A binder for the addiction module toxin RelE, from the Bacteroidota/Chlorobiota group, faces a chemically mixed site. Hydrocarbon side chains on the target's strands and helices lie among lysines and acidic residues, and one small protein must accommodate both kinds of surface.

Target sequence: MDRKAIVITRSEDGKRCIAVDQSNYEVILAFLGADKRHKSKFRDIANVILNGLRNTELYDKEEPDAKSKGVRAMKFFKGQENARIYCREVTREDKTFVIIASELLESKKTQKINQKILNIIHRVASYDYKEIIDPS

Starting design, an 86-residue minibinder: NKELKNMSYKERIDVLKELLKDSGLTKDQIKELLDLLKKNKESKEKGGKKYEKKAYQYAIKAILIIFFKAKDGSIAKLEKVLKYIV

Structure prediction before any mutation:
């Protein structure tokens, strides 16, 4: 499924960047704006990603089956709503590494992956980010 | 208390400029956004869509930058006024 993403920030060396799915940005921003803790956590996750750091409590692979290949998740507040933003990673031809916040799961009531969650992960896995836009 | 839907283009631009003043965008970013919105308006007046995609995408970029940099999470008014302008 062909998708577009908008770049929102870059690392200092410009080699890594965070983008947001153009069609889903309103839903993602509504979630982040509903609670200051969500926005603060998103910044923490973005800093981990932009600095090339590894923190599986914040950002980790989310591939429960073969159809889920390439999906990762930003993790919000374990032990509470346990929300997720499912992501894709793309290396552009110029070698820029792009992490795309693709689709929100507002609440994961259990640790188990049910059919609703699996459908979202499979949908994100099917996204083909043909246009990664950084408007000048 | 005038609603955004009842404002003129100029009134909406004035609301937007006020929202952008302390937004976290640079002066250059604000200028680029306003220039694109002006070009989009001029293009629409001629029946064209030449700048519609660029204006829309820059508006999204601006919303996201402001949201990411601001301590407070509310961008609802900014998002709404940009939808009426673009």
């Amino acid at each position: 499924m062909d998708r577009k993403a908008i770049v929102i920030t870059r690392s200092e060396d410009g080699k890594r960047c965070i983008a947001v799915d153009q069609s889903n940005y309103e839903v993602i921003l509504a979630f982040l704006g509903a609670d200051k803790r969500h926005k603060s956590k998103f910044r923490d996750i973005a800093n981990v990603i932009l600095n090339g750091l590894r923190n599986t409590e914040l950002y980790d692979k989310e591939e429960p089956d073969a159809k889920s290949k390439g999906v990762r998740a930003m993790k919000f507040f374990k032990g509470q709503e346990n929300a997720r933003i499912y992501c894709r990673e793309v290396t552009r031809e110029d070698k820029t590494f792009v992490i795309i916040a693709s689709e929100l799961l507002e609440s994961k009531k259990t640790q188990k992956i049910n059919q609703k969650i699996l459908n979202i992960i499979h949908r994100v896995a099917s996204y083909d980010y043909k246009e990664i836009i950084d408007p000048s | 208390n005038k609603e955004l839907k009842n404002m003129s283009y100029k009134e909406r631009i004035d609301v937007l400029k006020e929202l952008l003043k302390d937004s976290g965008l640079t002066k250059d970013q604000i200028k680029e956004l306003l220039d694109l919105l002006k070009k989009n308006k001029e293009s629409k007046e001629k029946g064209g869509k030449k700048y519609e995609k660029k204006a829309y995408q820059y508006a999204i970029k601006a919303i996201l930058i402001i949201f990411f940099k601001a301590k407070d999470g509310s961008i609802a008014k900014l998002e709404k006024v940009l939808k009426y302008i673009v």

All structures and binding outcomes here are computed predictions, not measurements. Each round modifies the best design so far, called the template. Replaced residues always belong to the binder, which meets RelE mainly through helices 4 and 5.

## Round 1: positions 56 and 57

On helix 4, p.Tyr56Asp replaces a ring that grazes target Gln22 and Tyr25, and p.Gln57Phe replaces an amide that hydrogen-bonds to Gln22 and rests on Ile133. The pair probably impairs binding. No reliable pose emerges to show which replacement is responsible, and the starting design remains the template.

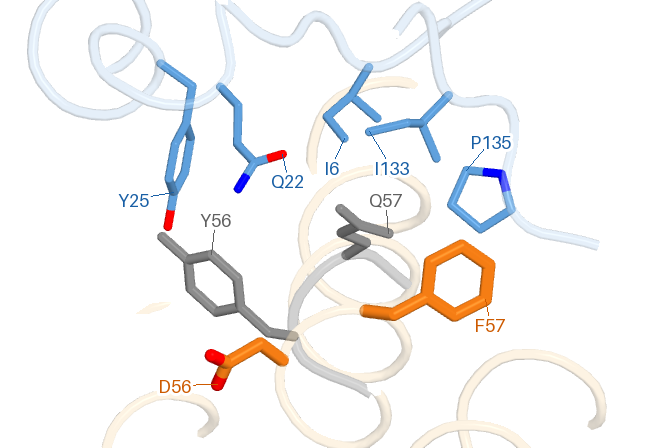
Replacements p.Gln57Phe and p.Tyr56Asp are overlaid on the template's pose, with old side chains gray, new ones orange, and target residues, including Gln22, Tyr25 and Ile133, blue. Only one of the repeated predictions is pictured each time, with dashes for its possible hydrogen bonds; the discussion ignores those that don't recur across predictions.

## Round 2: positions 61 and 64

Binder Lys61 hydrogen-bonds to the backbone of target Pro135, while Leu64 lies against target Ile6, Ile8 and Leu29. When p.Lys61Asn and p.Leu64Lys are modeled, the complex is destabilized. Its geometry is uncertain, but the shorter asparagine may fail to reach Pro135.

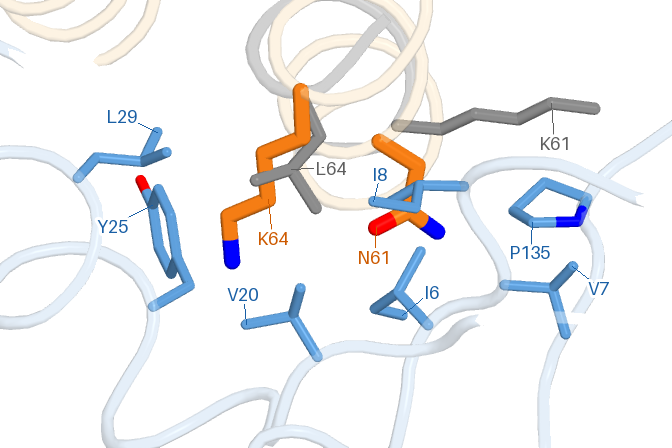
Replacements p.Leu64Lys and p.Lys61Asn are overlaid on the template's pose near target Ile6, Ile8, Leu29 and Pro135.

## Round 3: positions 56 and 79

Here p.Tyr56Asp, beside target Gln22 and Tyr25, accompanies p.Glu79Leu on helix 5, where the glutamate sits close to target Glu26. The pair is expected to improve binding greatly. The pose shifts, Asp56 forms a salt bridge with target Lys4, and Leu79 settles on target Leu29. Adding an attraction while exchanging a repulsion for nonpolar contact plausibly explains the gain. Both replacements enter the template.

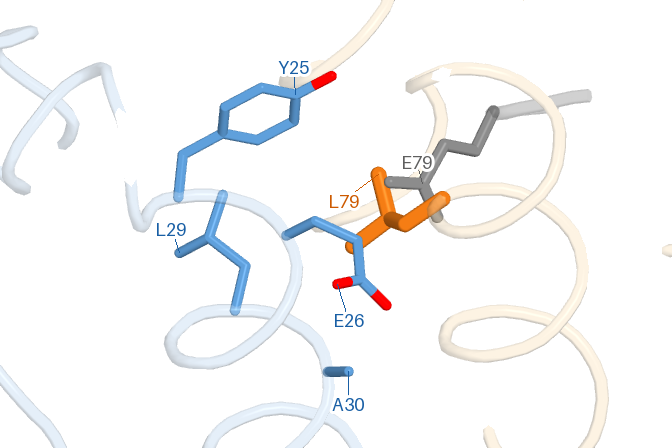
Replacement p.Glu79Leu appears with target Tyr25, Glu26, Leu29 and Ala30.

## Round 4: positions 56 and 75

The charge facing target Lys4 is reversed by p.Asp56Lys, while p.Ile75Leu reshapes a helix 5 side chain lying on target Gly33. The prediction is strongly unfavorable. Leu75 meets target Leu29, but Lys56 finds no lasting partner. The lost salt bridge and possible repulsion between lysines are likely contributors.

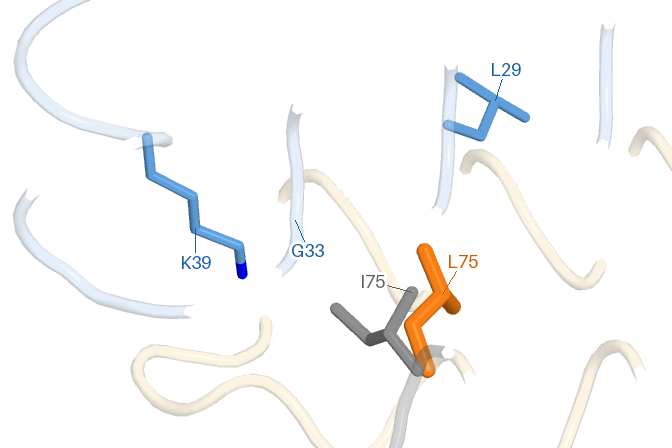
Replacement p.Ile75Leu is shown with target Leu29, Gly33 and Lys39.

## Round 5: positions 68 and 72

Next come p.Phe68Leu, where the ring brushes target Ile8, and p.Asp72Glu on helix 5. Asp72 touches target Asp35, pairs with Lys39 and hydrogen-bonds to the Lys36 backbone. All told, the variant is predicted to bind more weakly. Leu68 still brushes Ile8, while Glu72 keeps the packing but neither polar bond, perhaps because its extra methylene displaces the carboxylate.

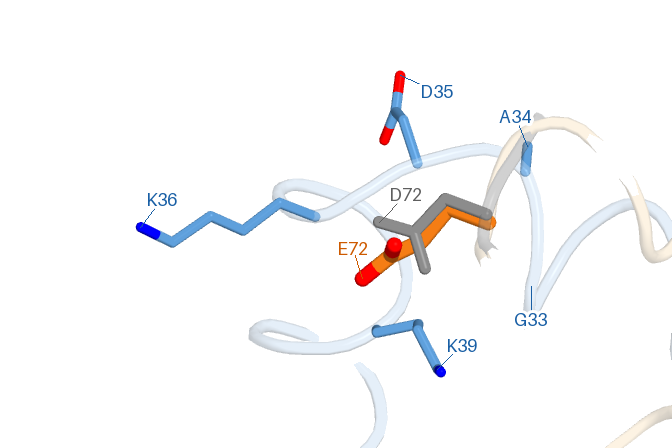
Target Asp35, Lys36 and Lys39 are drawn around p.Asp72Glu.

## Round 6: positions 64 and 79

Binder Leu64 and Leu79 rest on target Ile8 and Leu29, respectively. When p.Leu64Val and p.Leu79Phe are applied, the modeled association weakens. Both contacts survive, and Phe79 also reaches target Tyr25 and Glu26, so the contacts offer no clear explanation. Valine's low helix propensity may contribute.

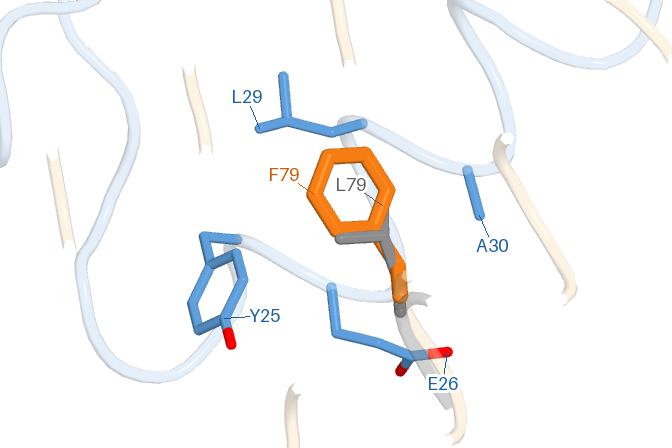
Replacement p.Leu79Phe appears beside target Tyr25, Glu26 and Leu29.

## Round 7: positions 80 and 82

On helix 5, p.Lys80Arg and p.Leu82Phe alter residues that only skim target Glu26 and Tyr25, respectively. They probably make no real difference to binding, and the template stands. Arg80 gains a salt bridge to Glu26, while Phe82 remains peripheral. Ion pairs at an interface's edge often yield little because water competes for them.

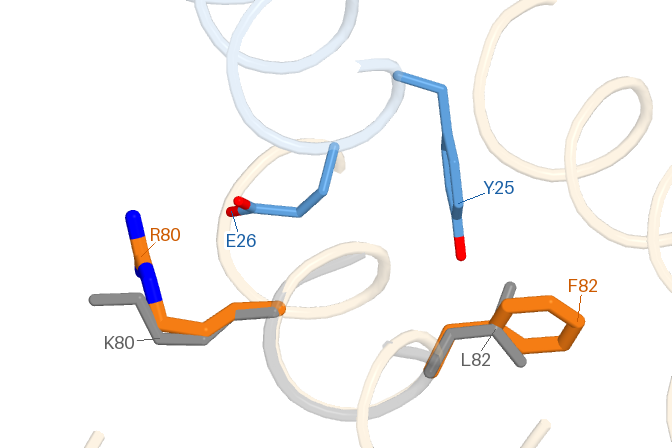
Replacements p.Lys80Arg and p.Leu82Phe are shown with target Tyr25 and Glu26.

## Round 8: positions 72 and 83

Binder Asp72 bonds to target Lys36 and Lys39, and binder Lys83 leans on target Glu26. Modeling p.Asp72Glu with p.Lys83Tyr greatly destabilizes the complex. Glu72 again lacks the aspartate's polar bonds. Tyr83 touches target Tyr25 and Glu26, but removing a positive charge beside that acid may add to the cost.

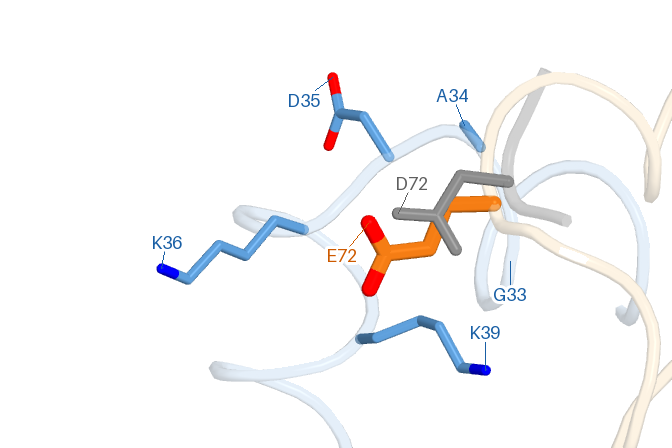
Replacement p.Asp72Glu is drawn with target Gly33 through Lys36, and Lys39.

## Round 9: positions 72 and 79

Positive charges arrive through p.Asp72Lys, at the partner of target Lys39, and p.Leu79Arg, over target Leu29. They are expected to weaken binding severely. No dependable pose results, but Lys72 could repel the target's nearby lysines, and arginine may suit the nonpolar Leu29 surface poorly.

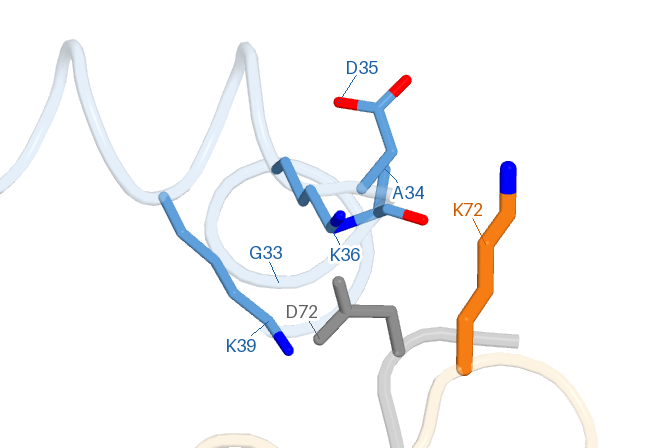
Replacement p.Asp72Lys appears with target Asp35, Lys36 and Lys39.

## Round 10: positions 56 and 67

The replacement p.Asp56Lys, opposite target Lys4, now accompanies p.Phe67Tyr, where the helix 4 ring covers target Leu29 and Leu32. The computed effect is highly unfavorable. Tyr67 hydrogen-bonds to the Leu32 backbone and touches target Gly33, Lys39 and Phe42, while Lys56 is again unpartnered. The resemblance to round 4 suggests the charge reversal is costly, though tyrosine's own effect is unresolved.

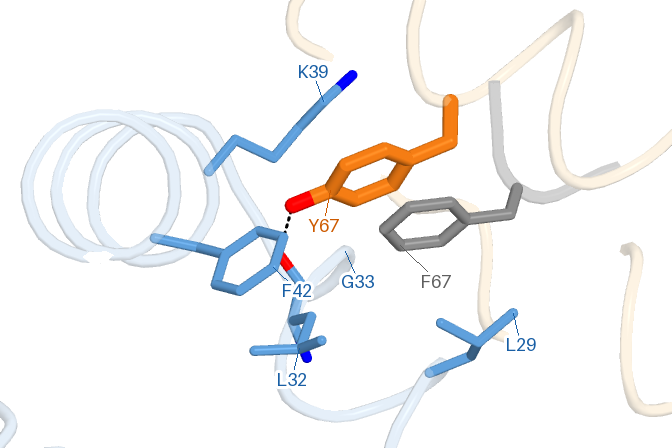
Target Leu29, Leu32, Gly33, Lys39 and Phe42 are drawn around p.Phe67Tyr.

## Round 11: positions 56, 57 and 68

This round combines p.Asp56Pro, at the salt bridge to target Lys4, with p.Gln57Asn and p.Phe68Ala, at faint contacts with target Ile133 and Ile8. Overall, the variant is predicted to bind less tightly. Asn57 still grazes Ile133, but Pro56 and Ala68 hold no steady contact. Proline gives up the salt bridge and, lacking an amide hydrogen, may disturb helix 4.

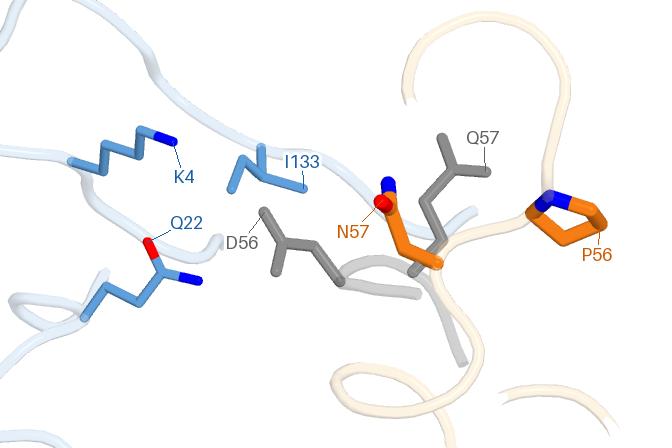
Replacements p.Gln57Asn and p.Asp56Pro appear with target Lys4, Gln22 and Ile133.

## Round 12: positions 70 and 76

Binder Ala70, in the loop between the interface helices, lightly touches target Lys39, and Ala76 just reaches target Glu26 and Ala30. With p.Ala70Asp and p.Ala76Val applied, predicted binding weakens sharply. Without a trustworthy pose the cause is unclear, although branched valine could crowd Ala30.

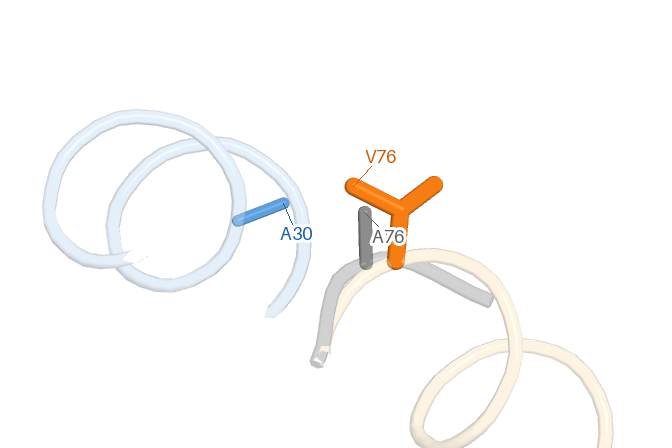
Replacement p.Ala76Val is shown beside target Ala30.

## Round 13: positions 61, 70 and 75

The replacements p.Lys61Ile, p.Ala70Glu and p.Ile75Asn alter residues adjoining target Pro135, Lys39 and Gly33, respectively. Together they probably impair binding greatly, and the binder cannot be placed with confidence. Burying a polar amide against Gly33 may be costly, although this variant also shares an acidic position 70 with the previous one.

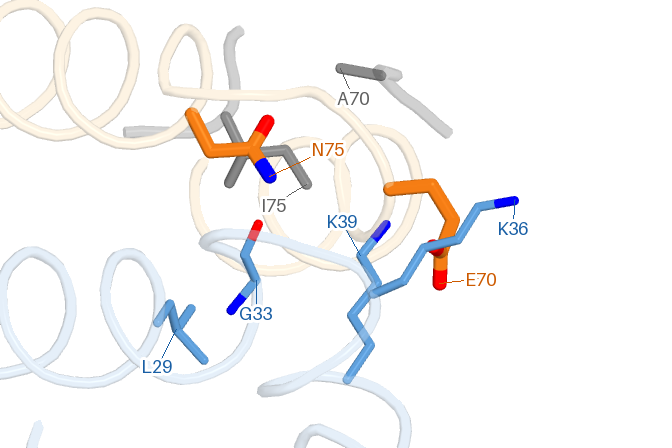
Replacements p.Ile75Asn and p.Ala70Glu are overlaid on the template's pose near target Leu29, Gly33, Lys36 and Lys39.

## Round 14: positions 60 and 63

On helix 4, Ile60 sits against target Ile6, Ile133 and Pro135, and Ile63 against target Tyr25. When p.Ile60Leu and p.Ile63Val are modeled, the complex is strongly destabilized. All these contacts persist, and Leu60 adds target Asp134, so lost partners cannot explain the result. Side-chain shape may matter here.

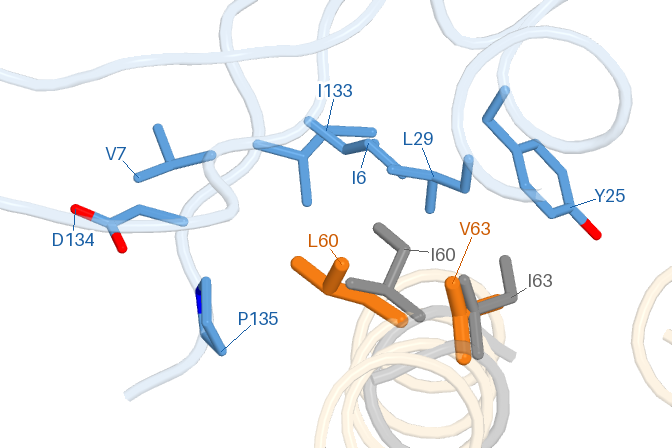
Replacements p.Ile60Leu and p.Ile63Val appear with target Ile6, Tyr25 and Ile133 through Pro135.

## Round 15: positions 12, 57 and 64

Binder Arg12, on helix 2, has no stable target contact, Gln57 grazes target Ile133, and Leu64 rests on target Ile8. Combining p.Arg12Lys, p.Gln57Phe and p.Leu64Arg is expected to improve binding, and all three enter the template. Phe57 covers target Ile133 and Pro135. Arg64 pairs with target Asp134 and hydrogen-bonds to the backbones of Val7 and Pro135. Either could supply the gain, while Lys12, still without a partner, is a less likely source.

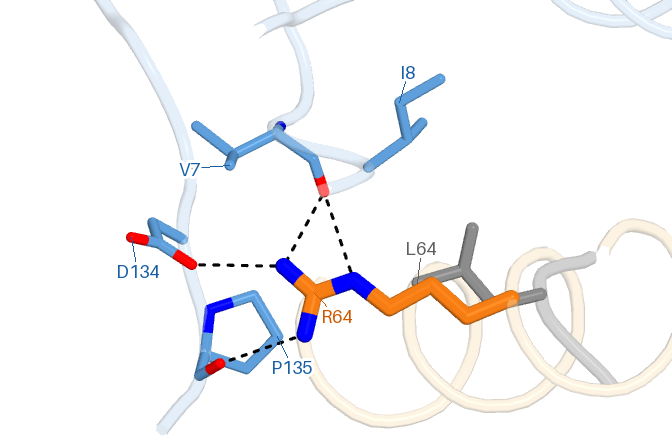
Target Val7, Ile8, Asp134 and Pro135 are drawn around p.Leu64Arg.

## Round 16: positions 60 and 64

The replacement p.Ile60Ala shortens the side chain facing target Ile6, Ile133 and Pro135, while p.Arg64Leu exchanges the partner of target Asp134 for the original leucine. The prediction is favorable, and this variant becomes the template. Ala60 still touches Ile6 and Pro135, and Leu64 meets target Ile8 and Pro135. Binder Glu52 and Asp56 both pair with target Lys4, and Asp56 hydrogen-bonds to target Gln22. A small, helix-favoring alanine may let helix 4 seat more closely.

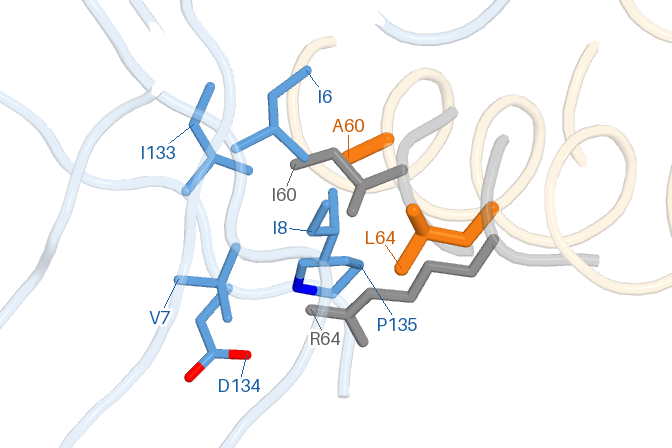
Replacements p.Arg64Leu and p.Ile60Ala appear with target Ile6 through Ile8 and Ile133 through Pro135.

## Round 17: positions 57 and 72

Here p.Phe57Tyr adds a hydroxyl to the ring on target Pro135, and p.Asp72Phe replaces the acid touching target Asp35 and Lys39. On balance, predicted binding is about the same, and neither is kept. Tyr57 stays on Pro135. Phe72 spreads over target Ala34, Asp35, Lys36 and Lys39, which may offset the missing salt bridge.

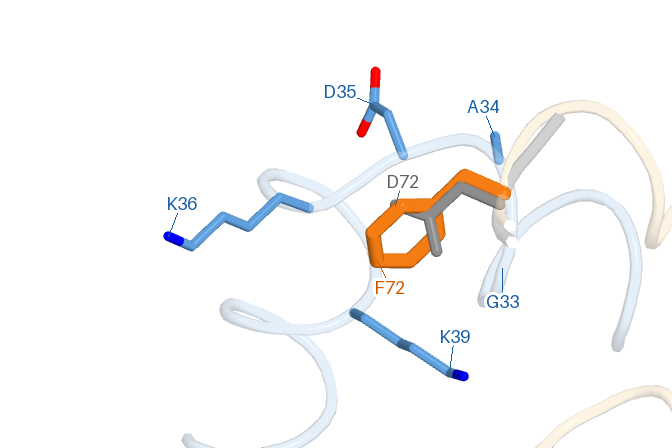
Replacement p.Asp72Phe is shown with target Gly33 through Lys36, and Lys39.

## Round 18: positions 64 and 80

Binder Leu64 contacts target Ile8 and Pro135, and Lys80 skims target Glu26. When p.Leu64Lys and p.Lys80Arg are applied, modeled binding persists essentially unchanged, so the template stands. Arg80 stays marginal. Lys64 keeps both contacts and hydrogen-bonds to the Ile8 backbone, suggesting that its methylene chain can substitute for leucine in this template.

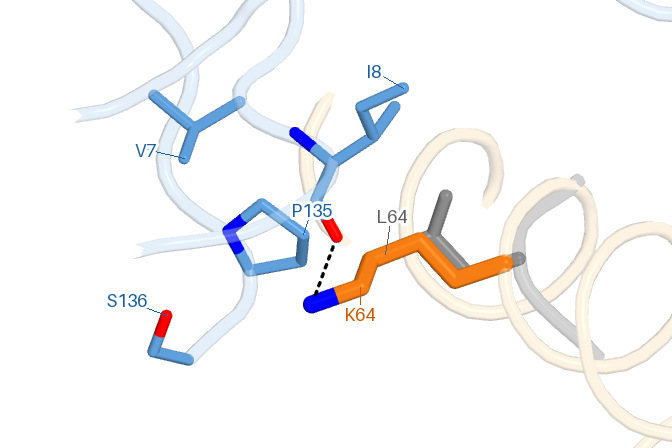
Replacement p.Leu64Lys appears with target Val7, Ile8, Pro135 and Ser136.

## Round 19: positions 56, 60 and 79

Binder Asp56 bonds to target Lys4 and Gln22, Ala60 faces target Ile6 and Pro135, and Leu79 covers target Leu29. Together, p.Asp56Asn, p.Ala60Val and p.Leu79Asn probably impair binding severely. No reliable pose is available, but lost charge, added bulk and a polar group over Leu29 could each contribute.

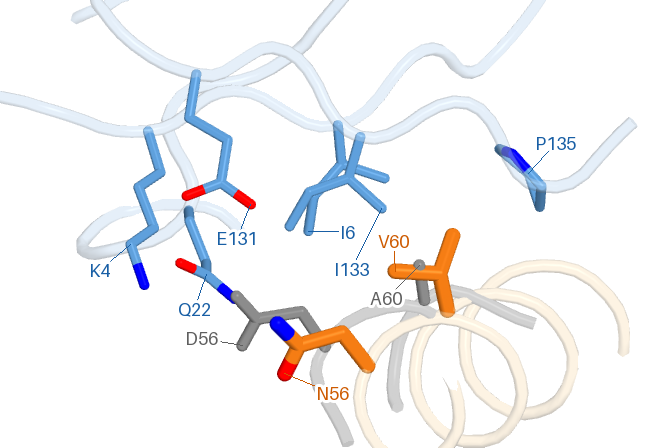
Replacements p.Asp56Asn and p.Ala60Val are drawn with target Lys4, Ile6, Gln22 and Pro135.

## What the predictions favor

The best design is the round 16 variant, which has a confidently modeled interface and is predicted to bind far better than the start. It carries p.Arg12Lys, p.Tyr56Asp, p.Gln57Phe, p.Ile60Ala and p.Glu79Leu.

Final sequence: NKELKNMSYKEKIDVLKELLKDSGLTKDQIKELLDLLKKNKESKEKGGKKYEKKADFYAAKAILIIFFKAKDGSIAKLLKVLKYIV

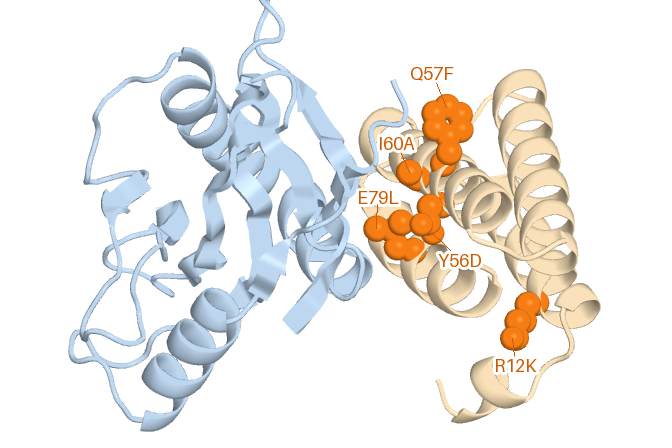
The final complex shows the target in pale blue and the binder in pale orange, with side chains that differ from the start as orange spheres.

Because replacements come in groups, preferences at single positions are inferences. On helix 4, the predictions favor acids at 52 and 56 facing target Lys4, an aromatic ring at 57 on target Pro135, and alanine at 60 against target Ile6. Position 64, near target Ile8, accepts leucine or, in the later templates, a long basic side chain. Binder Lys61, Ile63, Phe67 and Phe68 complete this face, meeting target Pro135, Tyr25, Leu32 and Ile8, respectively.

On helix 5, they favor aspartate at 72 beside target Lys39, with phenylalanine apparently tolerated, isoleucine at 75 on target Gly33, leucine at 79 on target Leu29, and lysine at 83 beside target Glu26. They argue against lysine at 56, glutamate or lysine at 72, an acid at 70, and charged or polar side chains at 79.